# Mutating a minibinder against a DinB-like protein

The starting design was a 63-residue minibinder that rested its first and third helices, together with its C-terminal loop, against a DinB-like domain-containing protein from Chloroflexota. All structures and outcomes described here are computational predictions, not measured results.

Target sequence: MSRIDFVTGAPEKYAHLVEAVSTVSERLRSVTSTARAAAWTAPPRESDWTAQHTLAHMALFAQKNGVFIHQMATMTEPARRAFDEDAETAALEARPAAELIAIVESEVGKTVDLLSGTPDAGWGRPGSIRGARRSLRQQVQSHAEHLQEHVDQIADALG

Starting design: QNIPLSEEDKDLLFNILDKLGRIGTEEAKKKFKKLMRFLKKINPDFVEYYFPNYSEDDDSYFQ

The predicted pose of the binder on its target:
Amino acid sequence: MSRIDFVTGAPEKYAHLVEAVSTVSERLRSVTSTARAAAWTAPPRESDWTAQHTLAHMALFAQKNGVFIHQMATMTEPARRAFDEDAETAALEARPAAELIAIVESEVGKTVDLLSGTPDAGWGRPGSIRGARRSLRQQVQSHAEHLQEHVDQIADALG
Amino acid sequence: QNIPLSEEDKDLLFNILDKLGRIGTEEAKKKFKKLMRFLKKINPDFVEYYFPNYSEDDDSYFQ
């Protein structure tokens, strides 16, 4: 009998991972709430990405890996579709930061909704990225870590 | 021959390899390949399960 976490709706065993994805939106809003428009494209000191570039990259992967997570929960052994990361990041980078934040929030929300409805057995389902196999649990953990790292990166870039 | 790895250790090793693949710099590729050579010696089933068509000469894992 699996216990369900009432906050996330997920099995208690995986609730911390769903929470880690869910708090991305809250944290992103918090670190960006007072940013001036010029801060987003301020020149990085050396090789660091601008906050705008980081946000575009984050929005892209919130979407691409969010779709892949959905596929892992619902399909048999999906492989993440190949995409041109540089071209798609550049296209997103041209959009206002507010739009990109909304994309991240929307894609995070979709992923949390999917995971909240995913039963215990679903968290073991396999999928692959470039031939490297992982479970849904492993992919959600990686996804949360990746997005949270970019929130930290944006916070640092914005000052 | 497979030197036993706990599920926790397999998870950590996979997370490290996956992150190195995501970074994809020449240094990260070098570390990835070195770790994979080690893992092929001590637990080839790990490599077969997580990277079933891995070839050291094929950099497609990094793109």
């Amino acid at each position: 009998m699996s216990r369900i976490d009432f906050v996330t709706g997920a099995p208690e065993k995986y609730a911390h991972l769903v929470e880690a994805v869910s708090t991305v939106s809250e944290r992103l809003r918090s670190v960006t709430s007072t940013a001036r428009a010029a801060a987003w494209t301020a020149p990085p000191r050396e090789s660091d990405w601008t906050a705008q570039h980081t946000l575009a990259h984050m929005a892209l992967f919130a979407q691409k890996n969010g779709v892949f997570i959905h596929q892992m929960a619902t399909m048999t052994e999906p492989a993440r579709r190949a995409f041109d990361e540089d071209a798609e990041t550049a296209a997103l980078e041209a959009r206002p930061a507010a739009e990109l934040i909304a994309i991240v929030e929307s894609e995070v929300g979709k992923t949390v909704d999917l995971l909240s409805g995913t039963p215990d057995a679903g968290w073991g389902r396999p999928g692959s990225i470039r031939g490297a196999r992982r479970s849904l649990r492993q992919q959600v953990q990686s996804h949360a870590e990746h997005l949270q790292e970019h929130v930290d990166q944006i916070a640092d870039a914005l000052g | 021959q497979n030197i036993p790895l706990s599920e926790e250790d397999k998870d950590l090793l996979f997370n490290i390899l996956d992150k190195l693949g995501r970074i994809g710099t020449e240094e990260a590729k070098k570390k990835f390949k070195k770790l994979m050579r080690f893992l092929k010696k001590i637990n080839p089933d790990f490599v077969e399960y997580y990277f079933p068509n891995y070839s050291e000469d094929d950099d497609s894992y990094f793109q």

On the binder's first helix, Asp11, Asp18 and Lys19 formed salt bridges with target Arg137, Arg134 and Glu149, respectively, while Phe14 lay against target Arg134 and Arg22 against target His146. Binder Tyr49, Tyr50 and Phe51 met a target strand at Ala132 and Arg133, and binder Tyr61 reached Arg130 in the adjoining target loop.

## 1. F14T

Phe14, in the binder's first helix, rested on target Arg134. For F14T, the model expected binding to hold, and the starting design remained the running best. Threonine only grazed target Gln138. The helix lost contacts with target Ser142 and His146, while binder Tyr61 gained one with target Gly131. An aromatic ring here appeared dispensable at this stage.

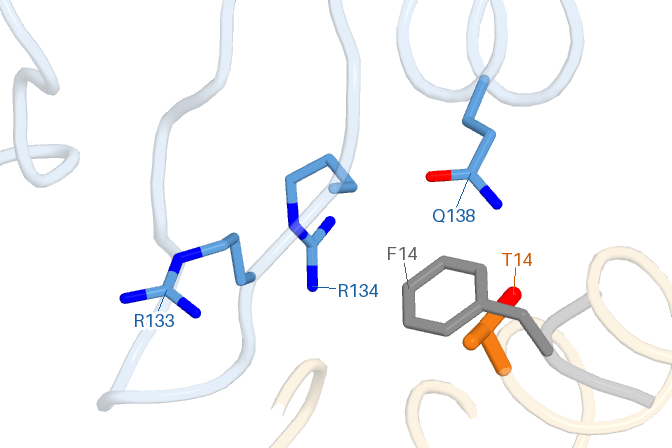
F14T near target Arg133, Arg134 and Gln138, with the old side chain in gray, the new one in orange and target residues in blue. Dashes in these pictures mark polar contacts in a single prediction; the description keeps to bonds found in a majority of the models.

## 2. Y50F

Binder Tyr50, in the third helix, hydrogen-bonded to target Gln138 and paired backbone to backbone with target Arg133. Modeling suggested that, upon Y50F, the binder retained its affinity, and the mutation was not kept. The Gln138 bond disappeared but the backbone pairing survived, so the hydroxyl probably contributed little.

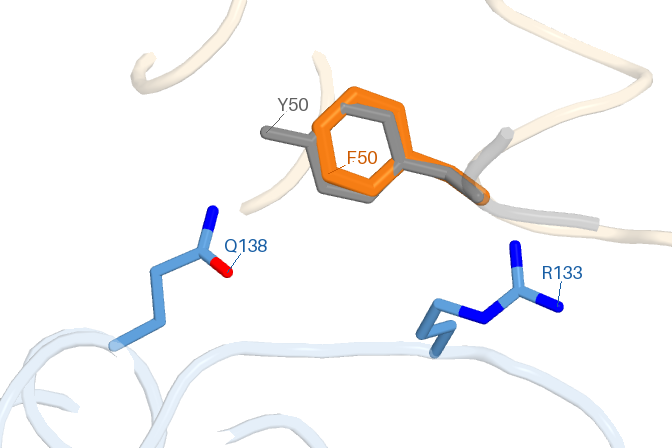
Y50F beside target Arg133 and Gln138.

## 3. G21A

Gly21, in the binder's first helix, made only glancing contact with target Arg130. The binder bearing G21A outperformed the running best in the prediction and replaced it. Alanine touched Arg130 just as lightly, so contacts did not explain the gain. Alanine favors helices more than glycine does and may have steadied this one.

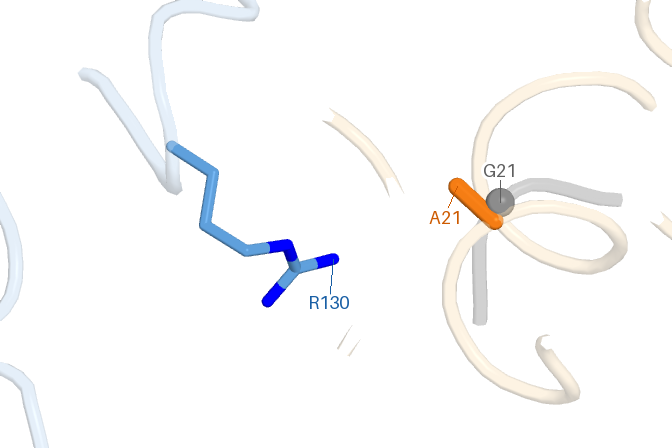
G21A near target Arg130.

## 4. I23E

Binder Ile23, also in the first helix, had no consistent contact with the target. For I23E, the model expected binding to stay level, and isoleucine was retained. Glutamate found no partner either, which probably explains why a charge could replace a hydrophobic group.

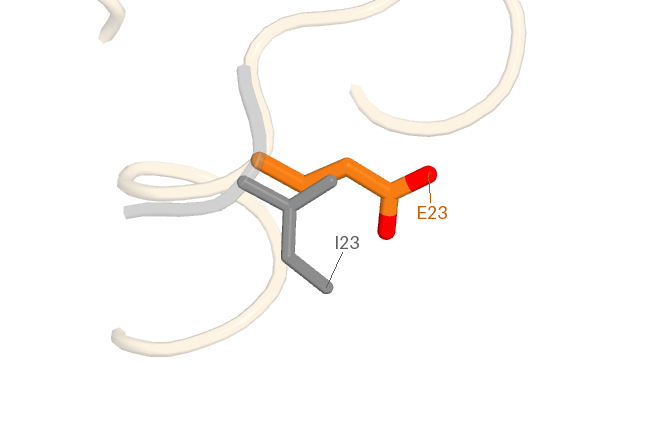
I23E, with no target residue near enough to show.

## 5. S60Y

Ser60, in the binder's terminal loop, brushed target Arg130. Modeling suggested that affinity was about the same after S60Y, which was set aside. Both the new tyrosine and binder Tyr61 settled against Arg130, but this extra packing brought no evident advantage.

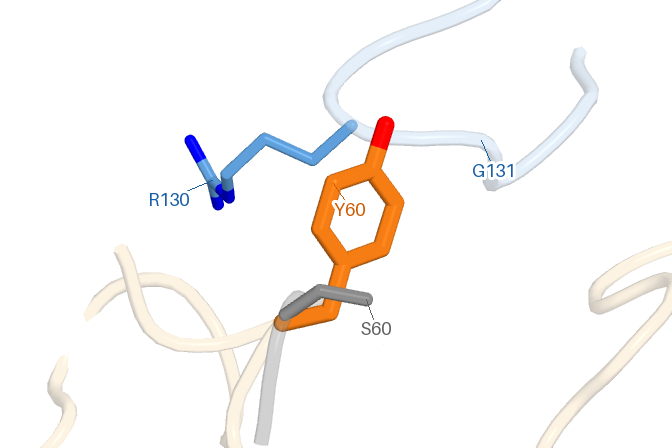
S60Y beside target Arg130 and Gly131.

## 6. P52L

Binder Pro52, in the loop after the third helix, lightly touched target Gly131 and Arg133. The P52L mutant was predicted to underperform the running best by a wide margin and was discarded. The model could no longer place it reliably on the target. Proline restricts the backbone and may have held the neighboring binder residues, Tyr50 and Phe51, in position along the target strand.

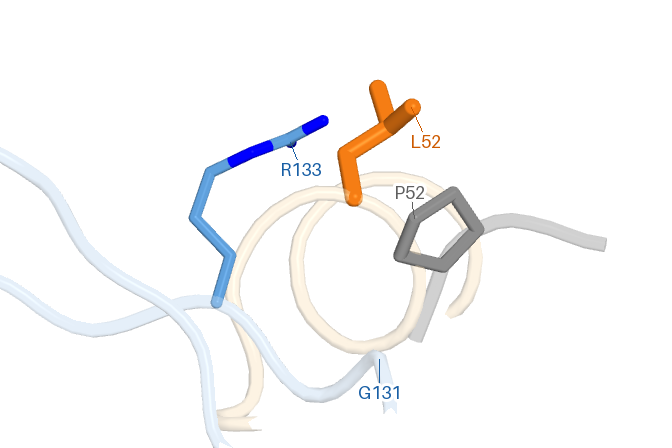
P52L superimposed on the earlier design's pose, with target Gly131 and Arg133.

## 7. Q63E

The binder's C-terminal Gln63 made a backbone hydrogen bond with target Arg130. For Q63E, the model expected binding to hold, and glutamine stayed. Glutamate formed a salt bridge with Arg130 but also approached the negatively charged target Glu85. Attraction and repulsion may have roughly canceled.

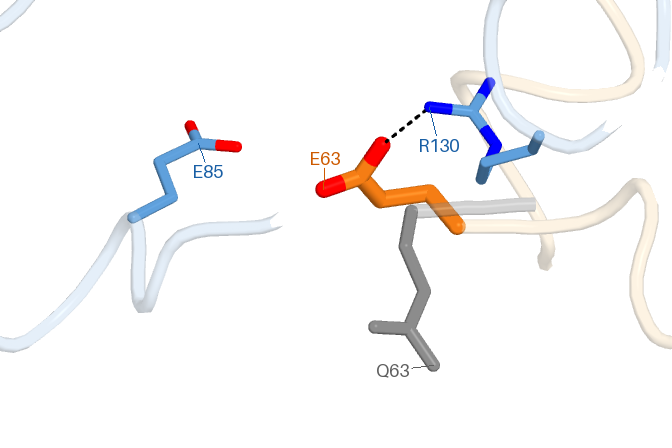
Q63E with target Glu85 and Arg130.

## 8. Y61L

In the binder's terminal loop, Tyr61 lay against target Ala132 and made a backbone hydrogen bond with target Arg130. Modeling suggested that, upon Y61L, the binder gained affinity, and G21A/Y61L became the running best.

Leucine preserved both contacts and also nestled against target Gly131. Its smaller, branched side chain may have fitted better over the exposed backbone of this glycine and alanine. The gain came despite the loss of the links from binder Asp18 to target Ser142 and from binder Lys19 to target Glu149, suggesting that neither was essential.

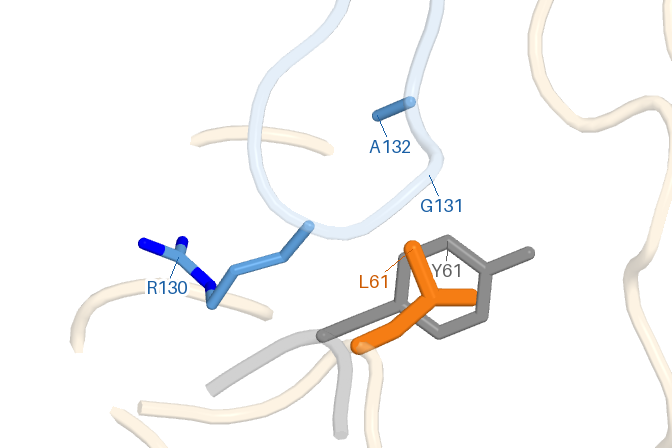
Y61L beside target Arg130, Gly131 and Ala132.

## 9. Y49P

Binder Tyr49, in the third helix, leaned on target Arg133 and made a backbone hydrogen bond with it. The binder bearing Y49P fell far below the running best in the prediction and was dropped. No dependable binding arrangement emerged. Proline lacks both the aromatic ring and a backbone amide hydrogen, so it may have removed packing and distorted the helix at once.

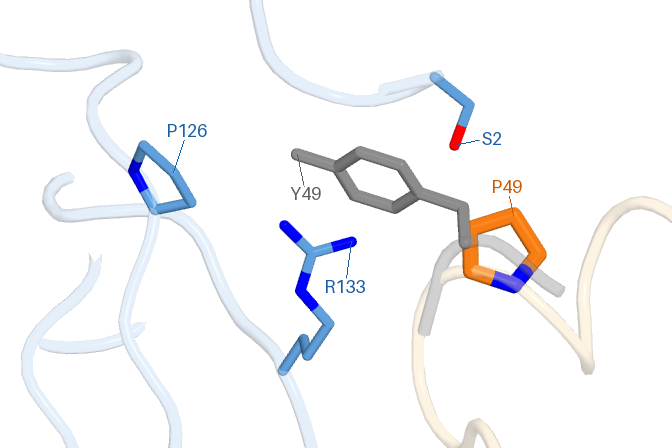
Y49P with target Ser2, Pro126 and Arg133.

## 10. R22Y

In the running best, Arg22 of the binder's first helix only skimmed target Arg130 and His146. For R22Y, the model expected binding to rise sharply, and G21A/R22Y/Y61L was carried forward.

Tyrosine lay against Glu85, on a target helix, and hydrogen-bonded to it. Binder Gln63 also gained a hydrogen bond to target Arg130. A rigid ring tipped with a hydroxyl probably suited this site because it offered a packing surface and a well-placed donor for the carboxylate together.

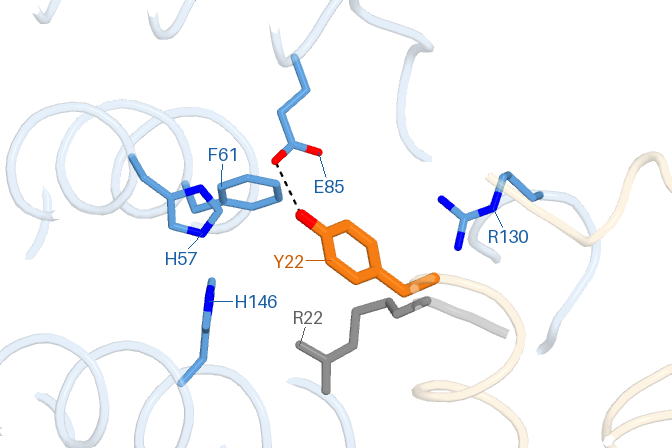
R22Y with target His57, Phe61, Glu85, Arg130 and His146.

## 11. Y22E

Binder Tyr22 now engaged target Glu85 through packing and a hydrogen bond. Modeling suggested that, upon Y22E, the binder lost much of its affinity, so tyrosine stayed. Glutamate merely grazed target Arg130. Binder Leu61 lost its packing against target Ala132, and binder Gln63 its hydrogen bonds to target Glu85 and Arg130. Repulsion from Glu85 plausibly compounded the loss of the ring.

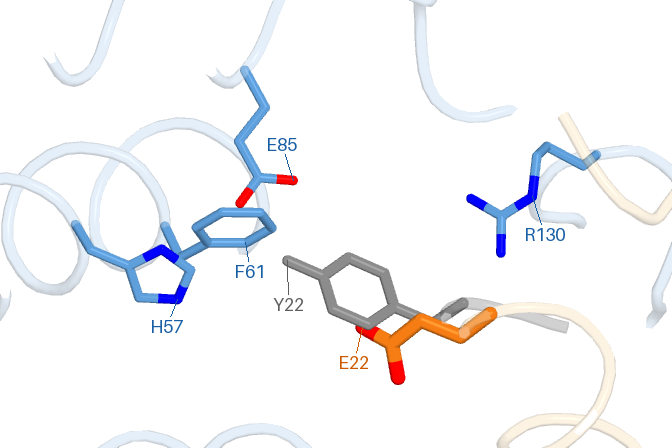
Y22E with target His57, Phe61, Glu85 and Arg130.

## 12. Y22I

Y22I exchanged the binder tyrosine at target Glu85 for a branched hydrocarbon side chain. This mutant was predicted to underperform the running best and was not kept. Isoleucine made only faint contact with target Arg130, and binder Phe14 no longer packed against target Arg133. Hydrophobicity alone apparently could not replace tyrosine's reach and hydrogen bond.

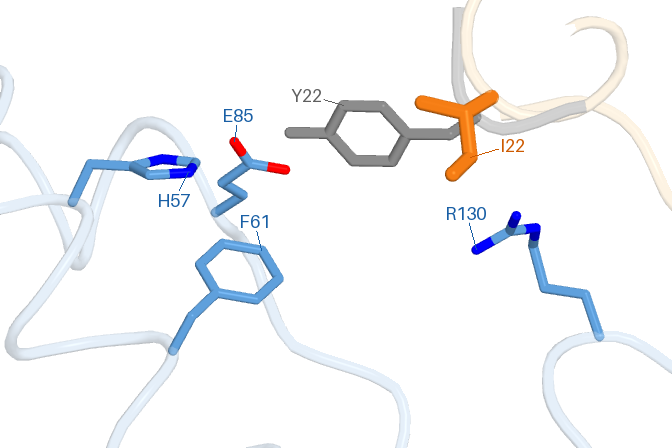
Y22I with target His57, Phe61, Glu85 and Arg130.

## 13. F14D

Binder Phe14 by now lay across Ala132, Arg133 and Arg134 of the target strand. For F14D, the model expected binding to fall steeply, and phenylalanine was retained. The mutant could not be positioned with confidence. Since threonine had been tolerated, albeit in the starting design, the cost may have come from partly burying a charge as well as from removing the ring.

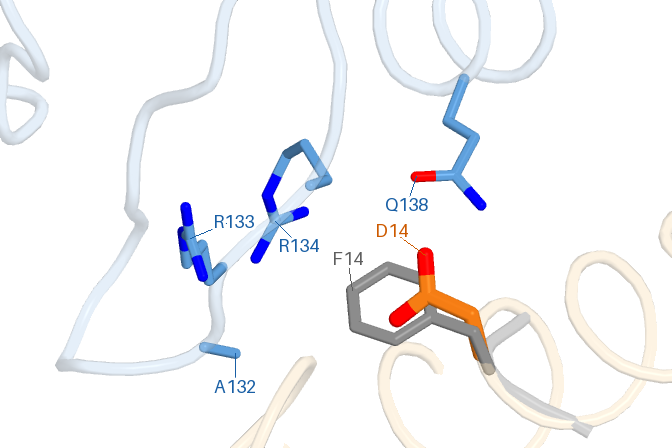
F14D superimposed on the earlier design's pose, with target Ala132, Arg133, Arg134 and Gln138.

## 14. Y22Q

Y22Q put a neutral amide in place of the binder tyrosine bonded to target Glu85. Modeling suggested that the binder lost affinity, and the running best was unchanged. Glutamine made no lasting target contact, and binder Gln63 lost its hydrogen bond to target Arg130. Although glutamine can donate hydrogen bonds, it was probably too short and flexible to stand in for tyrosine.

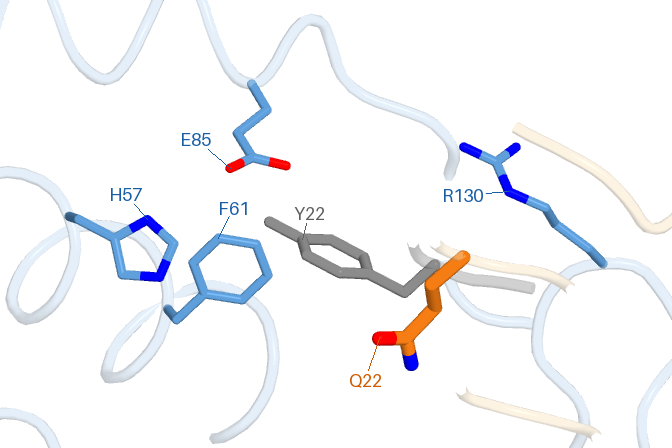
Y22Q with target His57, Phe61, Glu85 and Arg130.

## 15. Y22K

Y22K introduced a positive charge where binder Tyr22 met target Glu85. In the prediction, this mutant greatly underperformed the running best and was discarded.

Lysine formed no steady contact, even with Glu85. Binder Glu7 gained a salt bridge with target Arg137, but binder Phe14, Asp18 and Leu61 lost interactions with target Arg133, Arg134 and Arg130, respectively. As with the original arginine, a complementary charge seemed insufficient, perhaps because the positive Arg130 was also close by.

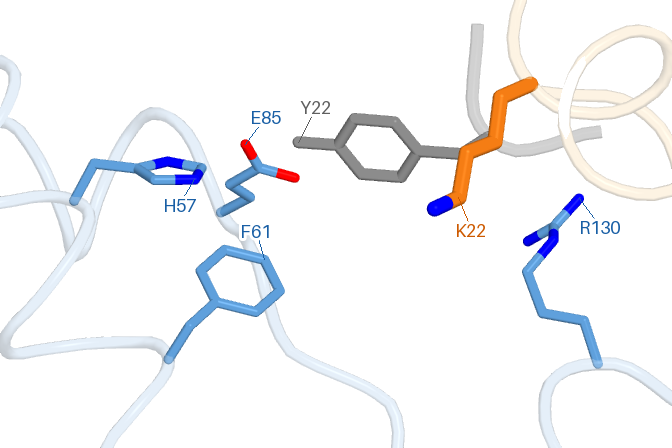
Y22K with target His57, Phe61, Glu85 and Arg130.

## 16. D18L

Asp18, in the binder's first helix, formed a salt bridge with target Arg134. For D18L, the model expected a large drop in binding, and aspartate stayed. Leucine scarcely reached target Ala132 and Arg134. Binder Tyr22 also let go of target Glu85, and binder Leu61 lost its backbone bond to target Arg130. The salt bridge may therefore have aligned a wider stretch of the interface.

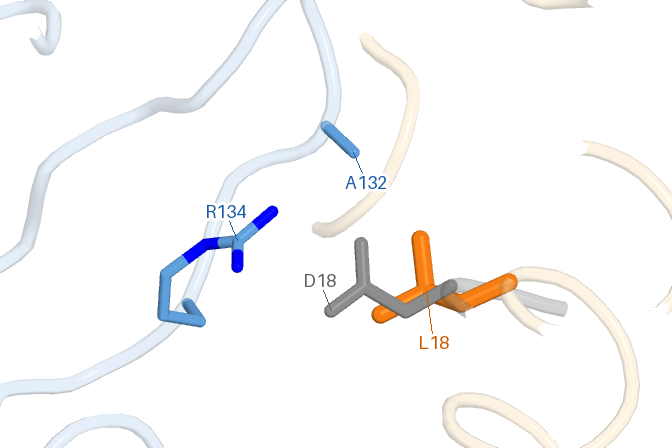
D18L beside target Ala132 and Arg134.

## 17. S60A

Ser60, in the binder's terminal loop, still made marginal contact with target Arg130. Modeling suggested that, upon S60A, the binder retained its affinity, and the mutation was not adopted. Alanine made the same slight contact. Together with S60Y, this implied that the side chain here mattered little.

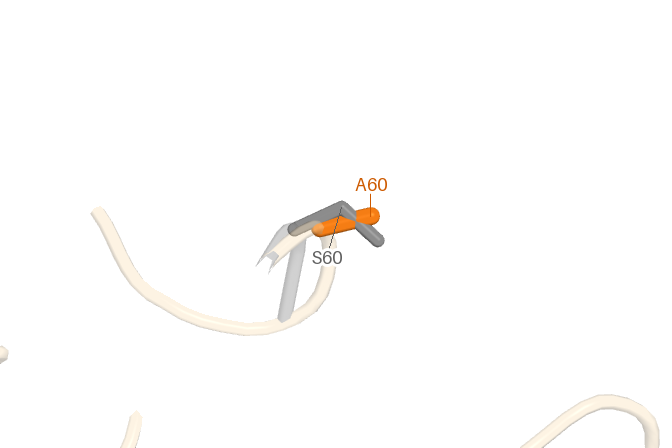
S60A, with no target residue near enough to show.

## 18. Y49R

Tyr49, in the binder's third helix, rested against target Arg133. The binder bearing Y49R was predicted to fare far worse than the running best and was dropped. Arginine hardly touched Arg133, and binder Tyr50 lost its packing and hydrogen bond with target Gln138. Like charges probably repelled where an aromatic ring had packed, and the proline mutant had lacked that ring too.

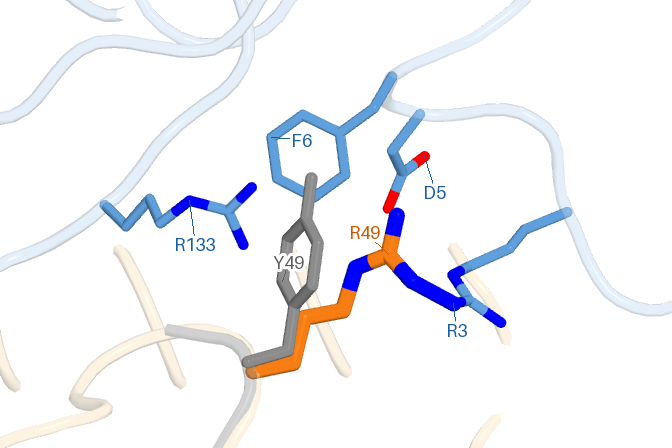
Y49R with target Arg3, Asp5, Phe6 and Arg133.

## What the target asks of a binder

The best design overall was G21A/R22Y/Y61L. It was predicted to bind far better than the starting design, with a confidently modeled interface.

Final design: QNIPLSEEDKDLLFNILDKLAYIGTEEAKKKFKKLMRFLKKINPDFVEYYFPNYSEDDDSLFQ

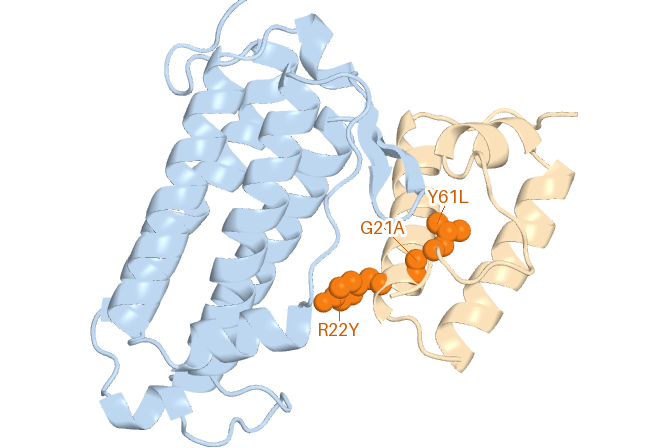
The final complex, with the target in pale blue, the binder in pale orange and the side chains changed from the start as orange spheres.

The predictions favored a binder that followed the target from Arg130 to Arg134 and also reached target Glu85. On the binder's first helix, that meant aspartate at 18 for target Arg134, alanine at 21, and tyrosine at 22 for Glu85, the source of the largest gain. Position 14 accepted an uncharged side chain, with phenylalanine covering the strand. Binder Asp11 bonded to target Arg137 and Gln138, and binder Phe51 lay on target Ala132, although neither was varied.

Further along the binder, the predictions favored tyrosine at 49 against target Arg133, either tyrosine or phenylalanine at 50 with its backbone paired to the strand, proline at 52, and leucine at 61 over target Gly131 and Ala132. Positions 23, 60 and 63 tolerated the mutations tried.

The changes to avoid in the binder were aspartate at 14, leucine at 18 or 52, proline or arginine at 49, and every tested replacement of Tyr22, especially the charged ones. Although the site was rich in arginine, no added acidic residue improved predicted binding, and every gain came from introducing an uncharged side chain.